# Nanobody swaps against a Mesoplasma florum TIR domain-containing protein

The target, a TIR domain-containing protein from Mesoplasma florum: MAKNIFISYVHKMNEIDKNKLSNILKLLEYNDCSVKKGEIKEKINDKKIFKEIKINYLSKADITIVLLDQHTMHRKHVDWEIKHSLKLLKKEKLEKIIFLFLKDYSNNNLFSEENCGKRISRIFNNNLASFDYFDNVIKDNKLIDILIKYSFNQNSKNFKGVMYKKLKQNLDCKICEKIN

The starting nanobody, numbered sequentially rather than by an antibody scheme: QVQLVESGGGSVQAGGSLRLSCAASGRTISDFAMAWFRQAPGKERENVAVILRIGNQTYYAESVKGRFTISRDNAKNTVYLQMNSLKPEDTAVYYCAAADKDSSALFYPEQYDYWGQGTQVTVSS

Predicted starting complex, target first:
């Protein structure tokens, strides 16, 4: 059976990137089980939206891929999807979490709290996820297949400090506010 | 930019041990993902081990897992490959490599920007 891939991304900023990745995944015979635009009614509240995402989308995923830029950690729904993916990973119901960086940051700052936020920085420091750059995956489709199939140094999993409470609202950011 | 020089190769009996060193100059190894590759005669260069800059995450080819250990010493600007329980199949030229960017998929030679000259390891029966 094809593996189910849930793609977590900032819908208003990264839809084009998500669609490029989804097309590559389909060519590699993976199933994109992400929320498609318009699949969840716009008028329901955030709690009901996330319950729908957990039950009907994340619960089916074998792999979570997160499209990551400096605004990703500002978005409450992306934080909620990441935290729930960590819960599934801890329960051995999710195989892995993969981060694809959308921007080319300096290596010195790549996993800093400034670049990716507290939860994601701790995920990397605790060896709970794999990663690459989005542009590399687009240029060489074999790389995402390798990331999905290969377990990179995950002999022990340490969830200390990553399961703290989820964001209640989007964090303040002038760029994020312009797209709302 | 960065120059890499391997040392510590040689001949050893099966079951023996060697430690390879990769001394860097020009730039600090803390800026790079570092790897060991090897190439046996008539074969393509293959990844043996990777150590990422961030988190010191490591990867090993299945054929060497449990026998080889990659490590770095930033103070000496040197990367090591400790090779234990050596087998004749480990006979190859071993290369040190550095990449400007970390990735969980750094298995291919084309992803590495800087290379050493190689050091021969020969394991006899």
């Amino acid at each position: 059976m094809a593996k189910n891939i849930f793609i977590s991304y900032v819908h208003k900023m990264n839809e084009i990137d998500k669609n490029k990745l989804s097309n590559i995944l389909k060519l590699l015979e993976y199933n994109d089980c992400s929320v498609k635009k318009g699949e969840i009614k716009e008028k329901i509240n955030d709690k009901k939206i996330f319950k729908e995402i957990k039950i009907n989308y994340l619960s089916k995923a074998d792999i979570t891929i997160v499209l990551l830029d400096q605004h990703t950690m500002h978005r409450k729904h992306v934080d909620w999807e990441i935290k729930h993916s960590l819960k599934l990973l801890k329960k051995e119901k999710l195989e892995k979490i993969i981060f694809l960086f959308l921007k080319d940051y300096s290596n010195n700052n790549l996993f800093s709290e400034e670049n990716c936020g507290k939860r994601i920085s701790r995920i990397f420091n605790n060896n709970l996820a794999s990663f690459d750059y989005f542009d590399n995956v687009i240029k060489d489709n074999k790389l995402i297949d390798i990331l999905i199939k290969y377990s990179f140094n995950q002999n022990s999993k340490n969830f200390k400090g990553v399961m703290y409470k989820k964001l209640k609202q989007n964090l303040d950011c002038k760029i994020c506010e312009k797209i709302n | 930019q960065v120059q890499l020089v391997e040392s510590g190769g040689g001949s050893v009996q099966a079951g023996g041990s060697l430690r390879l060193s990769c001394a860097a100059s020009g730039r600090t190894i803390s800026d790079f993902a570092m790897a060991w590759f090897r190439q046996a005669p008539g074969k393509e260069r293959e990844n043996v081990a990777v150590i990422l800059r961030i988190g010191n995450q490591t990867y090993y080819a299945e054929s060497v897992k449990g026998r080889f250990t990659i490590s770095r010493d930033n103070a000496k600007n040197t990367v090591y490959l400790q090779m234990n329980s050596l087998k004749p199949e480990d006979t190859a030229v071993y290369y040190c490599a550095a990449a400007d960017k970390d990735s969980s998929a750094l298995f291919y030679p084309e992803q590495y920007d800087y290379w050493g000259q190689g050091t021969q390891v020969t394991v006899s029966s």

Every structure and binding effect here was a computational prediction, not a measurement.

## CDR2 and CDR3 around target Phe131 and Phe152

Think of the first candidate, Gln57→Gly/Tyr59→Ser/Ser103→Gly/Ser104→Gln, as a large downgrade in predicted binding from the starting baseline. Binder Ser104 had paired backbone to backbone with target Phe131, while binder Tyr59 had rested against target Tyr150 and Phe152. The candidate could not be placed reliably, and no single swap could be blamed.

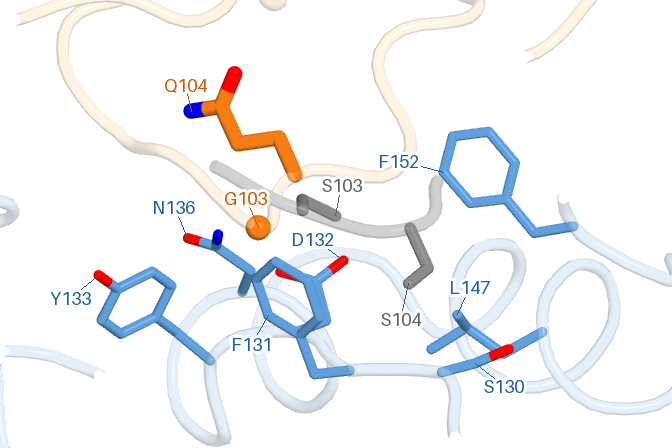
Ser104→Gln and Ser103→Gly overlaid on the earlier pose near target Phe131 and Asp132, with old side chains gray, new ones orange and target residues blue. Throughout, dashed lines are the polar contacts of just the one model drawn; some don't hold up in repeat predictions, and the text doesn't count them.

Leu52→Val/Phe107→Trp, placed in the baseline, left predicted binding about where it was. The shorter Val52 lost target Phe131 and Phe152, while binder Trp107 gave up target Phe152 but hydrogen-bonded to Tyr150. Gains and losses may have cancelled.

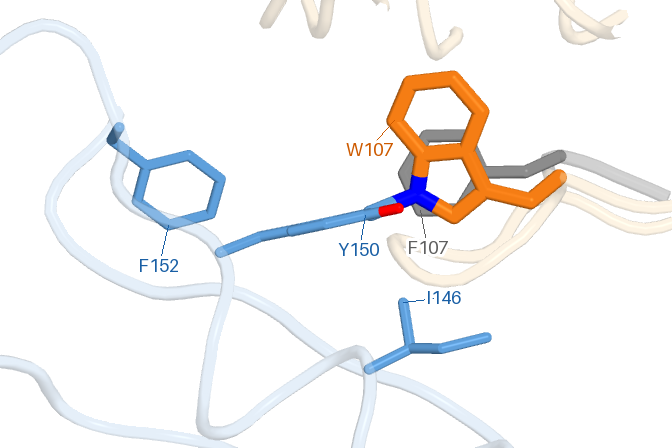
Phe107→Trp beside target Ile146, Tyr150 and Phe152.

Seemingly, the Tyr108→Ser candidate's computed affinity was about the same as the baseline's. The ring had lain against target Lys142, Leu143 and Ile146, and serine found no lasting partner, suggesting that this packing was dispensable.

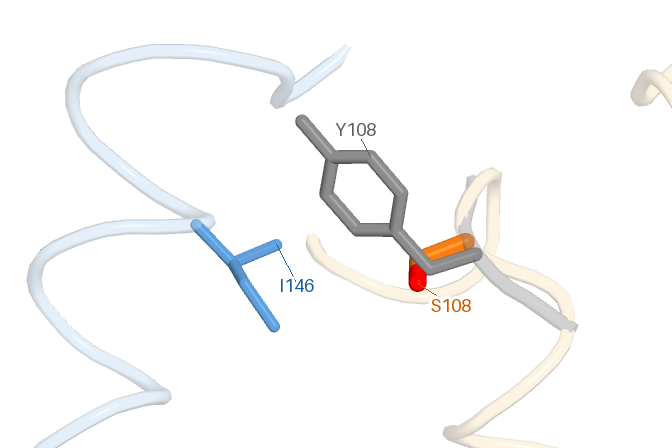
Tyr108→Ser near target Ile146, with the old binder overlaid on the new pose.

## CDR3 along the target's strand and helix

When Asp100→His/Lys101→Ile/Asp102→Leu/Ser104→Pro was made, the nanobody was predicted to bind far worse. Binder Lys101 had formed a salt bridge with target Asp104, which isoleucine cannot do, and proline may have disturbed the pairing with target Phe131. Without a trustworthy pose, both explanations remained guesses.

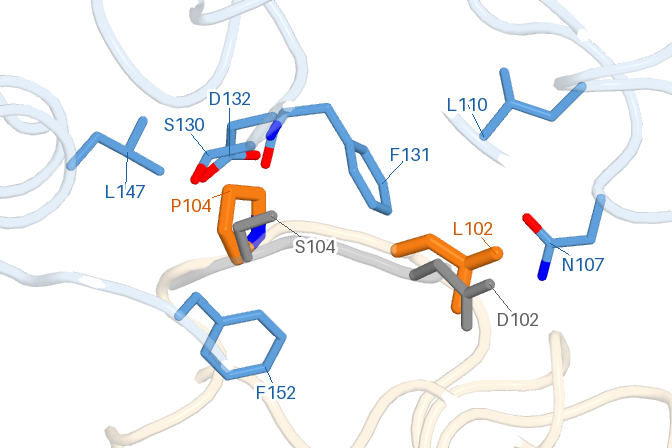
Ser104→Pro and Asp102→Leu overlaid on the earlier pose near target Asn107, Ser130 and Phe131.

Asp102→Trp came out as a roughly neutral swap for modelled binding. Aspartate had leaned on target Phe131, whereas the indole reached target Leu110, Phe111 and Tyr133. There was apparently room for bulk but little reward, and the starting design stayed the baseline.

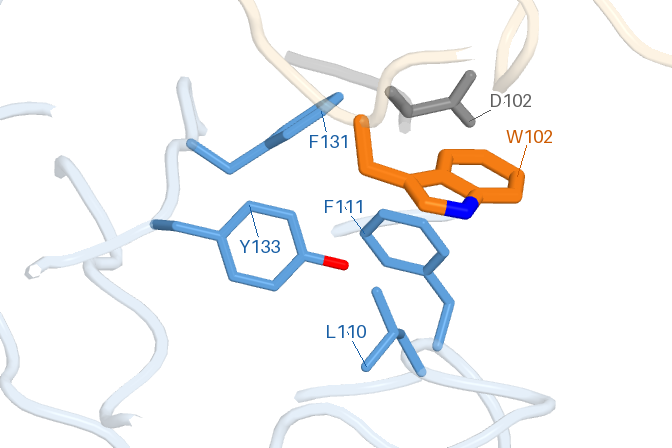
Asp102→Trp among target Leu110, Phe111, Phe131 and Tyr133.

Asp100→Glu/Phe107→Leu shifted predicted binding strongly for the better and became the baseline. Binder Glu100 kept the backbone hydrogen bond to target Asn107, and binder Leu107 covered target Ile146, Tyr150 and Phe152, just as phenylalanine had. Binder Val50 and Ala105 newly met target Phe152 and Leu143, respectively. The smaller leucine perhaps let its neighbors settle against this hydrophobic surface, but neither swap was tested alone.

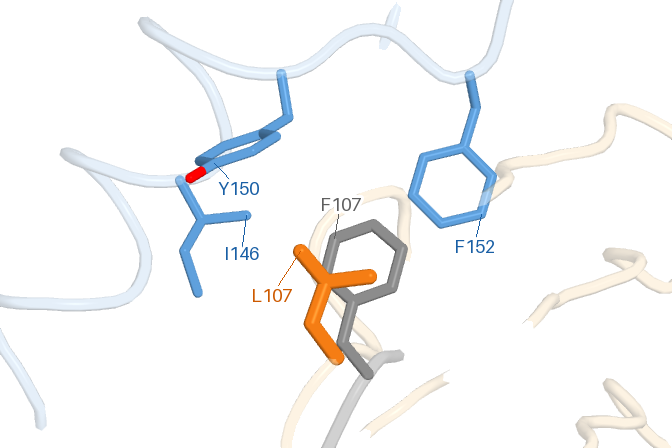
Phe107→Leu against target Ile146, Tyr150 and Phe152.

The Asp102→Gly candidate's computed affinity appeared far lower than the new baseline's. Aspartate's packing against target Phe131 dwindled to a graze. Since tryptophan had been tolerated earlier, the problem was probably a missing side chain or a floppier loop rather than lost charge.

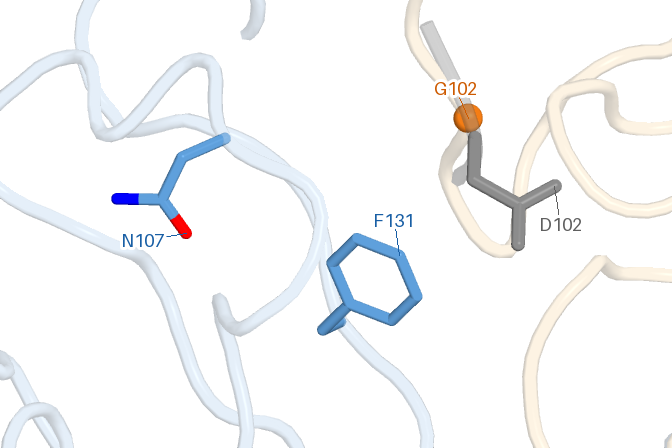
Asp102→Gly near target Asn107 and Phe131.

With Ala105→Ser made, the nanobody was expected to bind better, and the swap joined the baseline. Serine kept alanine's contacts with target Leu143, Ile146 and Leu147 and added a hydrogen bond to target Asp132. It was plausibly small enough to fit against the helix while offering a hydroxyl to the strand's carboxylate.

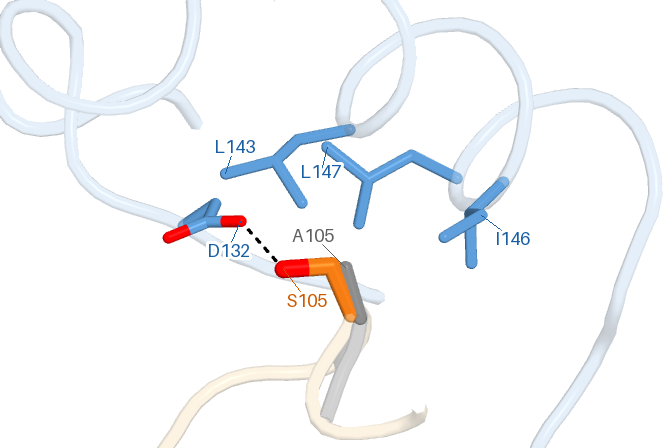
Ala105→Ser among target Asp132, Leu143, Ile146 and Leu147.

Think of Ser104→Thr/Ser105→Ala/Leu107→Phe/Pro109→Glu as a major predicted downgrade. The pose moved, binder position 104 lost its hydrogen bonds to target Phe131, and Ala105 could not bond to target Asp132. Binder position 109 had no consistent partner either way. Two adopted swaps were also reversed here, so threonine could not take sole blame.

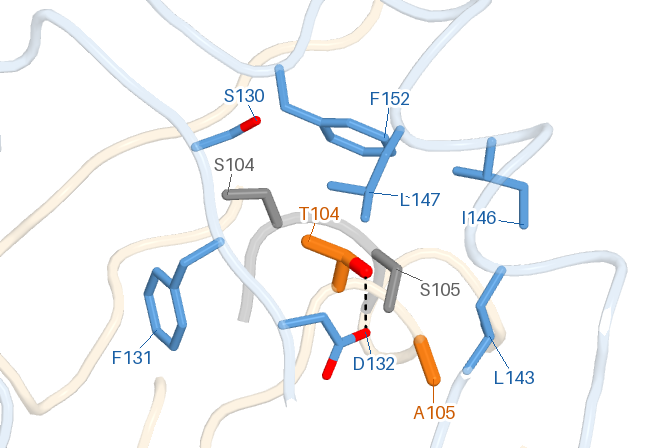
Ser104→Thr and Ser105→Ala near target Phe131, Asp132 and Leu143.

## CDR2, the central strand and the charged rim

Arg53→Val, placed in the baseline, left modelled binding essentially unchanged and was not kept. Arginine had only brushed target Asn108, and valine only brushed target Asn107. New backbone hydrogen bonds from binder Asp31 and Asp102 to that Asn107 brought no clear benefit.

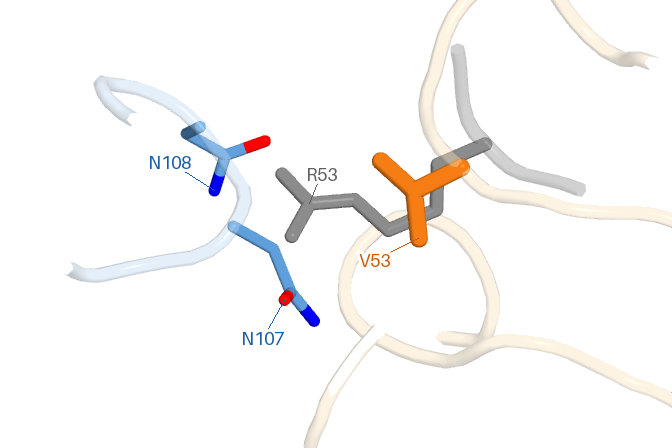
Arg53→Val beside target Asn107 and Asn108.

For Thr58→Ile/Tyr59→Arg/Ser103→Asn/Ser104→Thr, predicted affinity was far below the baseline's. This time binder Thr104 retained the hydrogen bonds to target Phe131. However, binder Arg59 lacked tyrosine's contact with target Tyr150, and binder Glu110 lost its salt bridge to target Lys142. Those losses may have mattered, as may the extra bulk at binder positions 103 and 104.

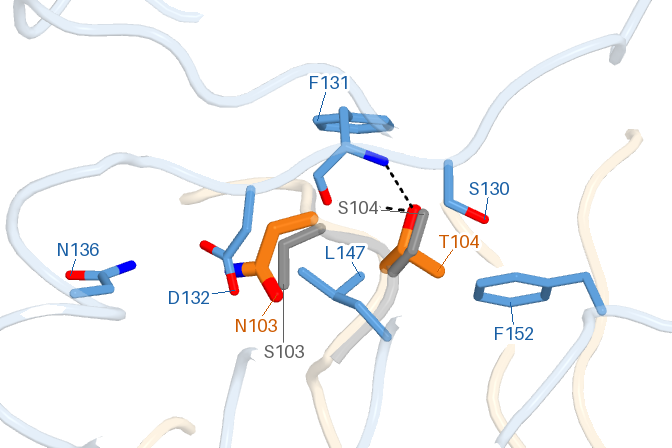
Ser104→Thr and Ser103→Asn along target Ser130, Phe131 and Asp132.

Once Gln57→Arg/Ser105→Ala/Leu107→Tyr/Gln111→Tyr was made, the nanobody was modelled to bind much worse. In an altered pose, binder Arg57 reached target Phe111, Phe124 and Asn125, and binder Tyr111 met target Leu143 and Ile146. These gains apparently could not offset losing the bond from binder Ser105 to target Asp132 and the packing of binder Leu107 against target Ile146 and Tyr150.

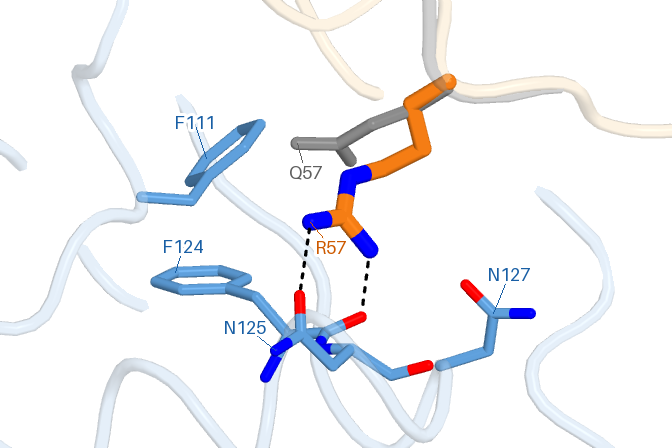
Gln57→Arg near target Phe111, Phe124, Asn125 and Asn127, with the old binder overlaid on the new pose.

Gln57→Arg/Glu110→Arg amounted to a neutral change in predicted binding, so the baseline stood. Binder Arg57 kept glutamine's bond to target Asn127 and added bonds to the target backbone at Phe124 and Ala129. Binder Glu110 had paired with target Lys142 while sitting near the like-charged target Asp140. Arginine paired with Asp140 instead, trading one salt bridge for another.

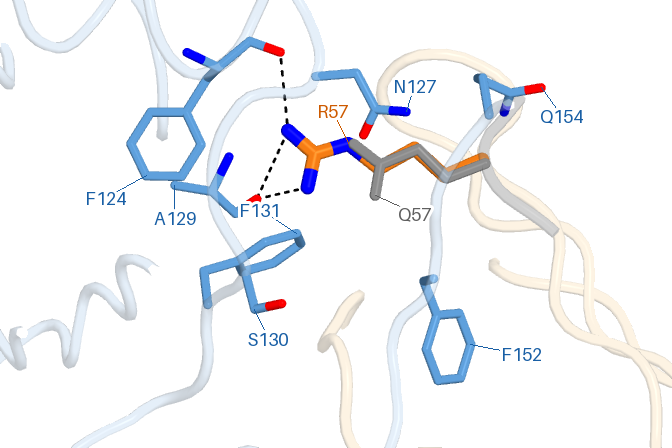
Gln57→Arg beside target Phe124, Asn127, Ala129 and Phe152.

Ser104→Pro, placed alone in the baseline, shifted computed binding sharply for the worse. The hydrogen bonds to the backbone of target Phe131 vanished, the nanobody moved, and binder Val50 and Leu52 came off target Phe152. Proline has neither a backbone NH nor a hydroxyl, so the result suggested that serine's bonds held the interface in register.

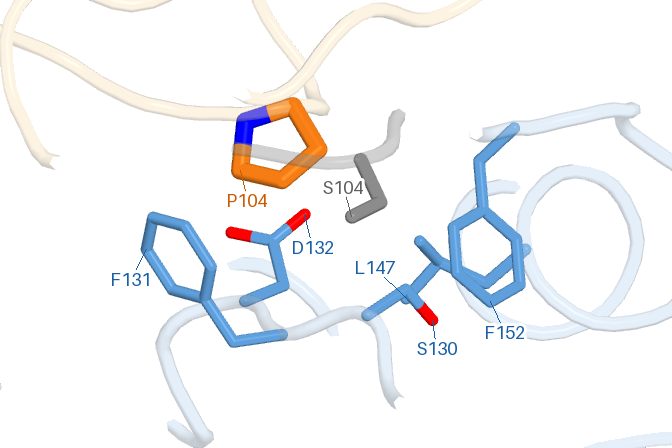
Ser104→Pro near target Ser130, Phe131, Leu147 and Phe152.

Seemingly, the Arg53→Val/Gln57→Arg/Tyr108→Leu/Glu110→Arg candidate had higher predicted affinity than the baseline, which it replaced. Binder Val53 now sat against target Asn107, binder Arg57 bonded to target Asn127, Ala129 and Asn153, and binder Arg110 again paired with target Asp140. Binder Leu108 kept tyrosine's contacts with target Lys142 and Ile146, though not Leu143. The other three swaps had been neutral earlier, but leucine was never tried alone, so the gain could have come from it or from the combination.

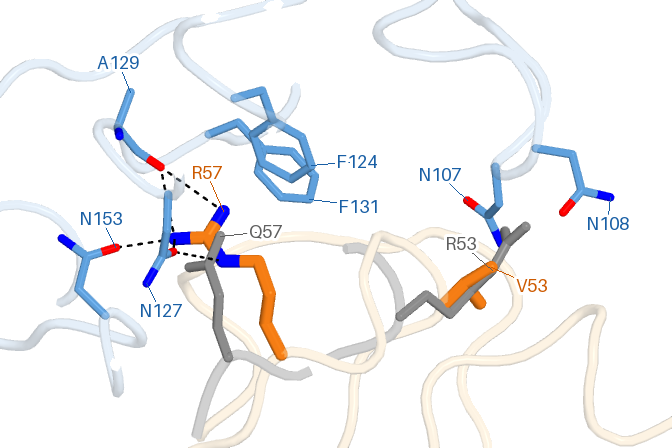
Gln57→Arg and Arg53→Val with target Asn107, Phe124, Asn127, Ala129 and Asn153.

With Leu52→Arg/Glu100→Pro made, the nanobody was expected to bind worse. Binder Pro100 preserved the backbone bond to target Asn107. Binder Leu52 had nestled against target Phe131 and Phe152, whereas arginine only skimmed Phe131 and Asn153. A charged group probably suited this aromatic patch poorly, though proline may have contributed.

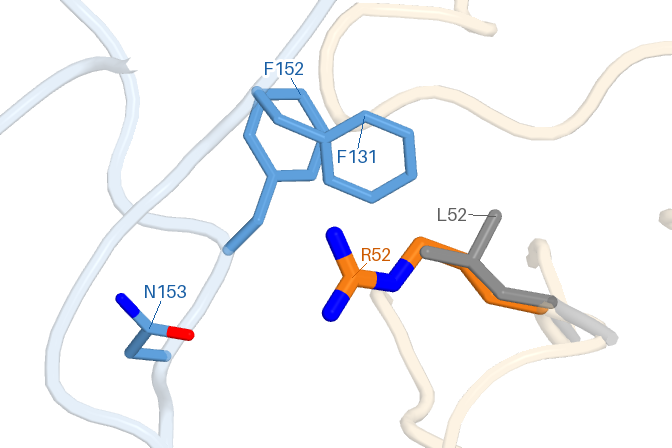
Leu52→Arg near target Phe131, Phe152 and Asn153.

## The whole interface

The best design carried Arg53→Val/Gln57→Arg/Asp100→Glu/Ala105→Ser/Phe107→Leu/Tyr108→Leu/Glu110→Arg and was predicted to bind far better than the start, with a confidently modelled interface.

Its sequence: QVQLVESGGGSVQAGGSLRLSCAASGRTISDFAMAWFRQAPGKERENVAVILVIGNRTYYAESVKGRFTISRDNAKNTVYLQMNSLKPEDTAVYYCAAAEKDSSSLLLPRQYDYWGQGTQVTVSS

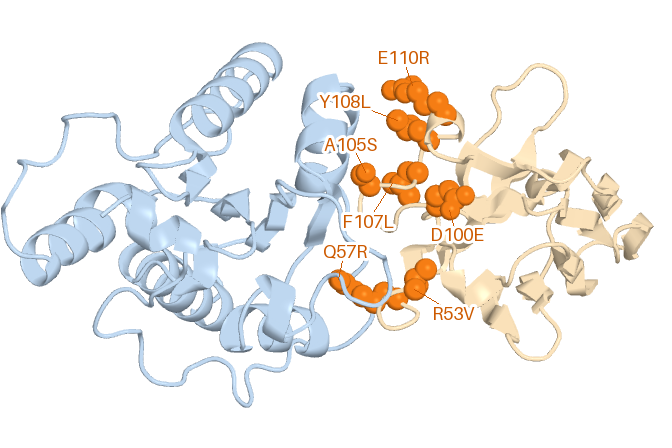
The final complex, with the target pale blue, the binder pale orange and side chains that differ from the start as orange spheres.

The predictions favored small hydrogen-bonding residues along the target's strand: binder Ser104 paired with target Phe131, and binder Ser105 bonded to target Asp132. Around them, they favored hydrophobic cover from binder Leu52, Tyr59 and Leu107 over target Phe131, Ile146, Tyr150 and Phe152. Binder positions 53, 57, 108 and 110 were more forgiving, with valine, arginine, leucine and arginine, respectively, helping as a set.

The clearest things to avoid in the binder were proline at 104 and glycine at 102, each strongly disfavored alone. Other replacements at 104, and arginine at 52 or 59, were suspect but appeared only alongside other swaps. Added contacts by themselves did not reliably improve predicted binding.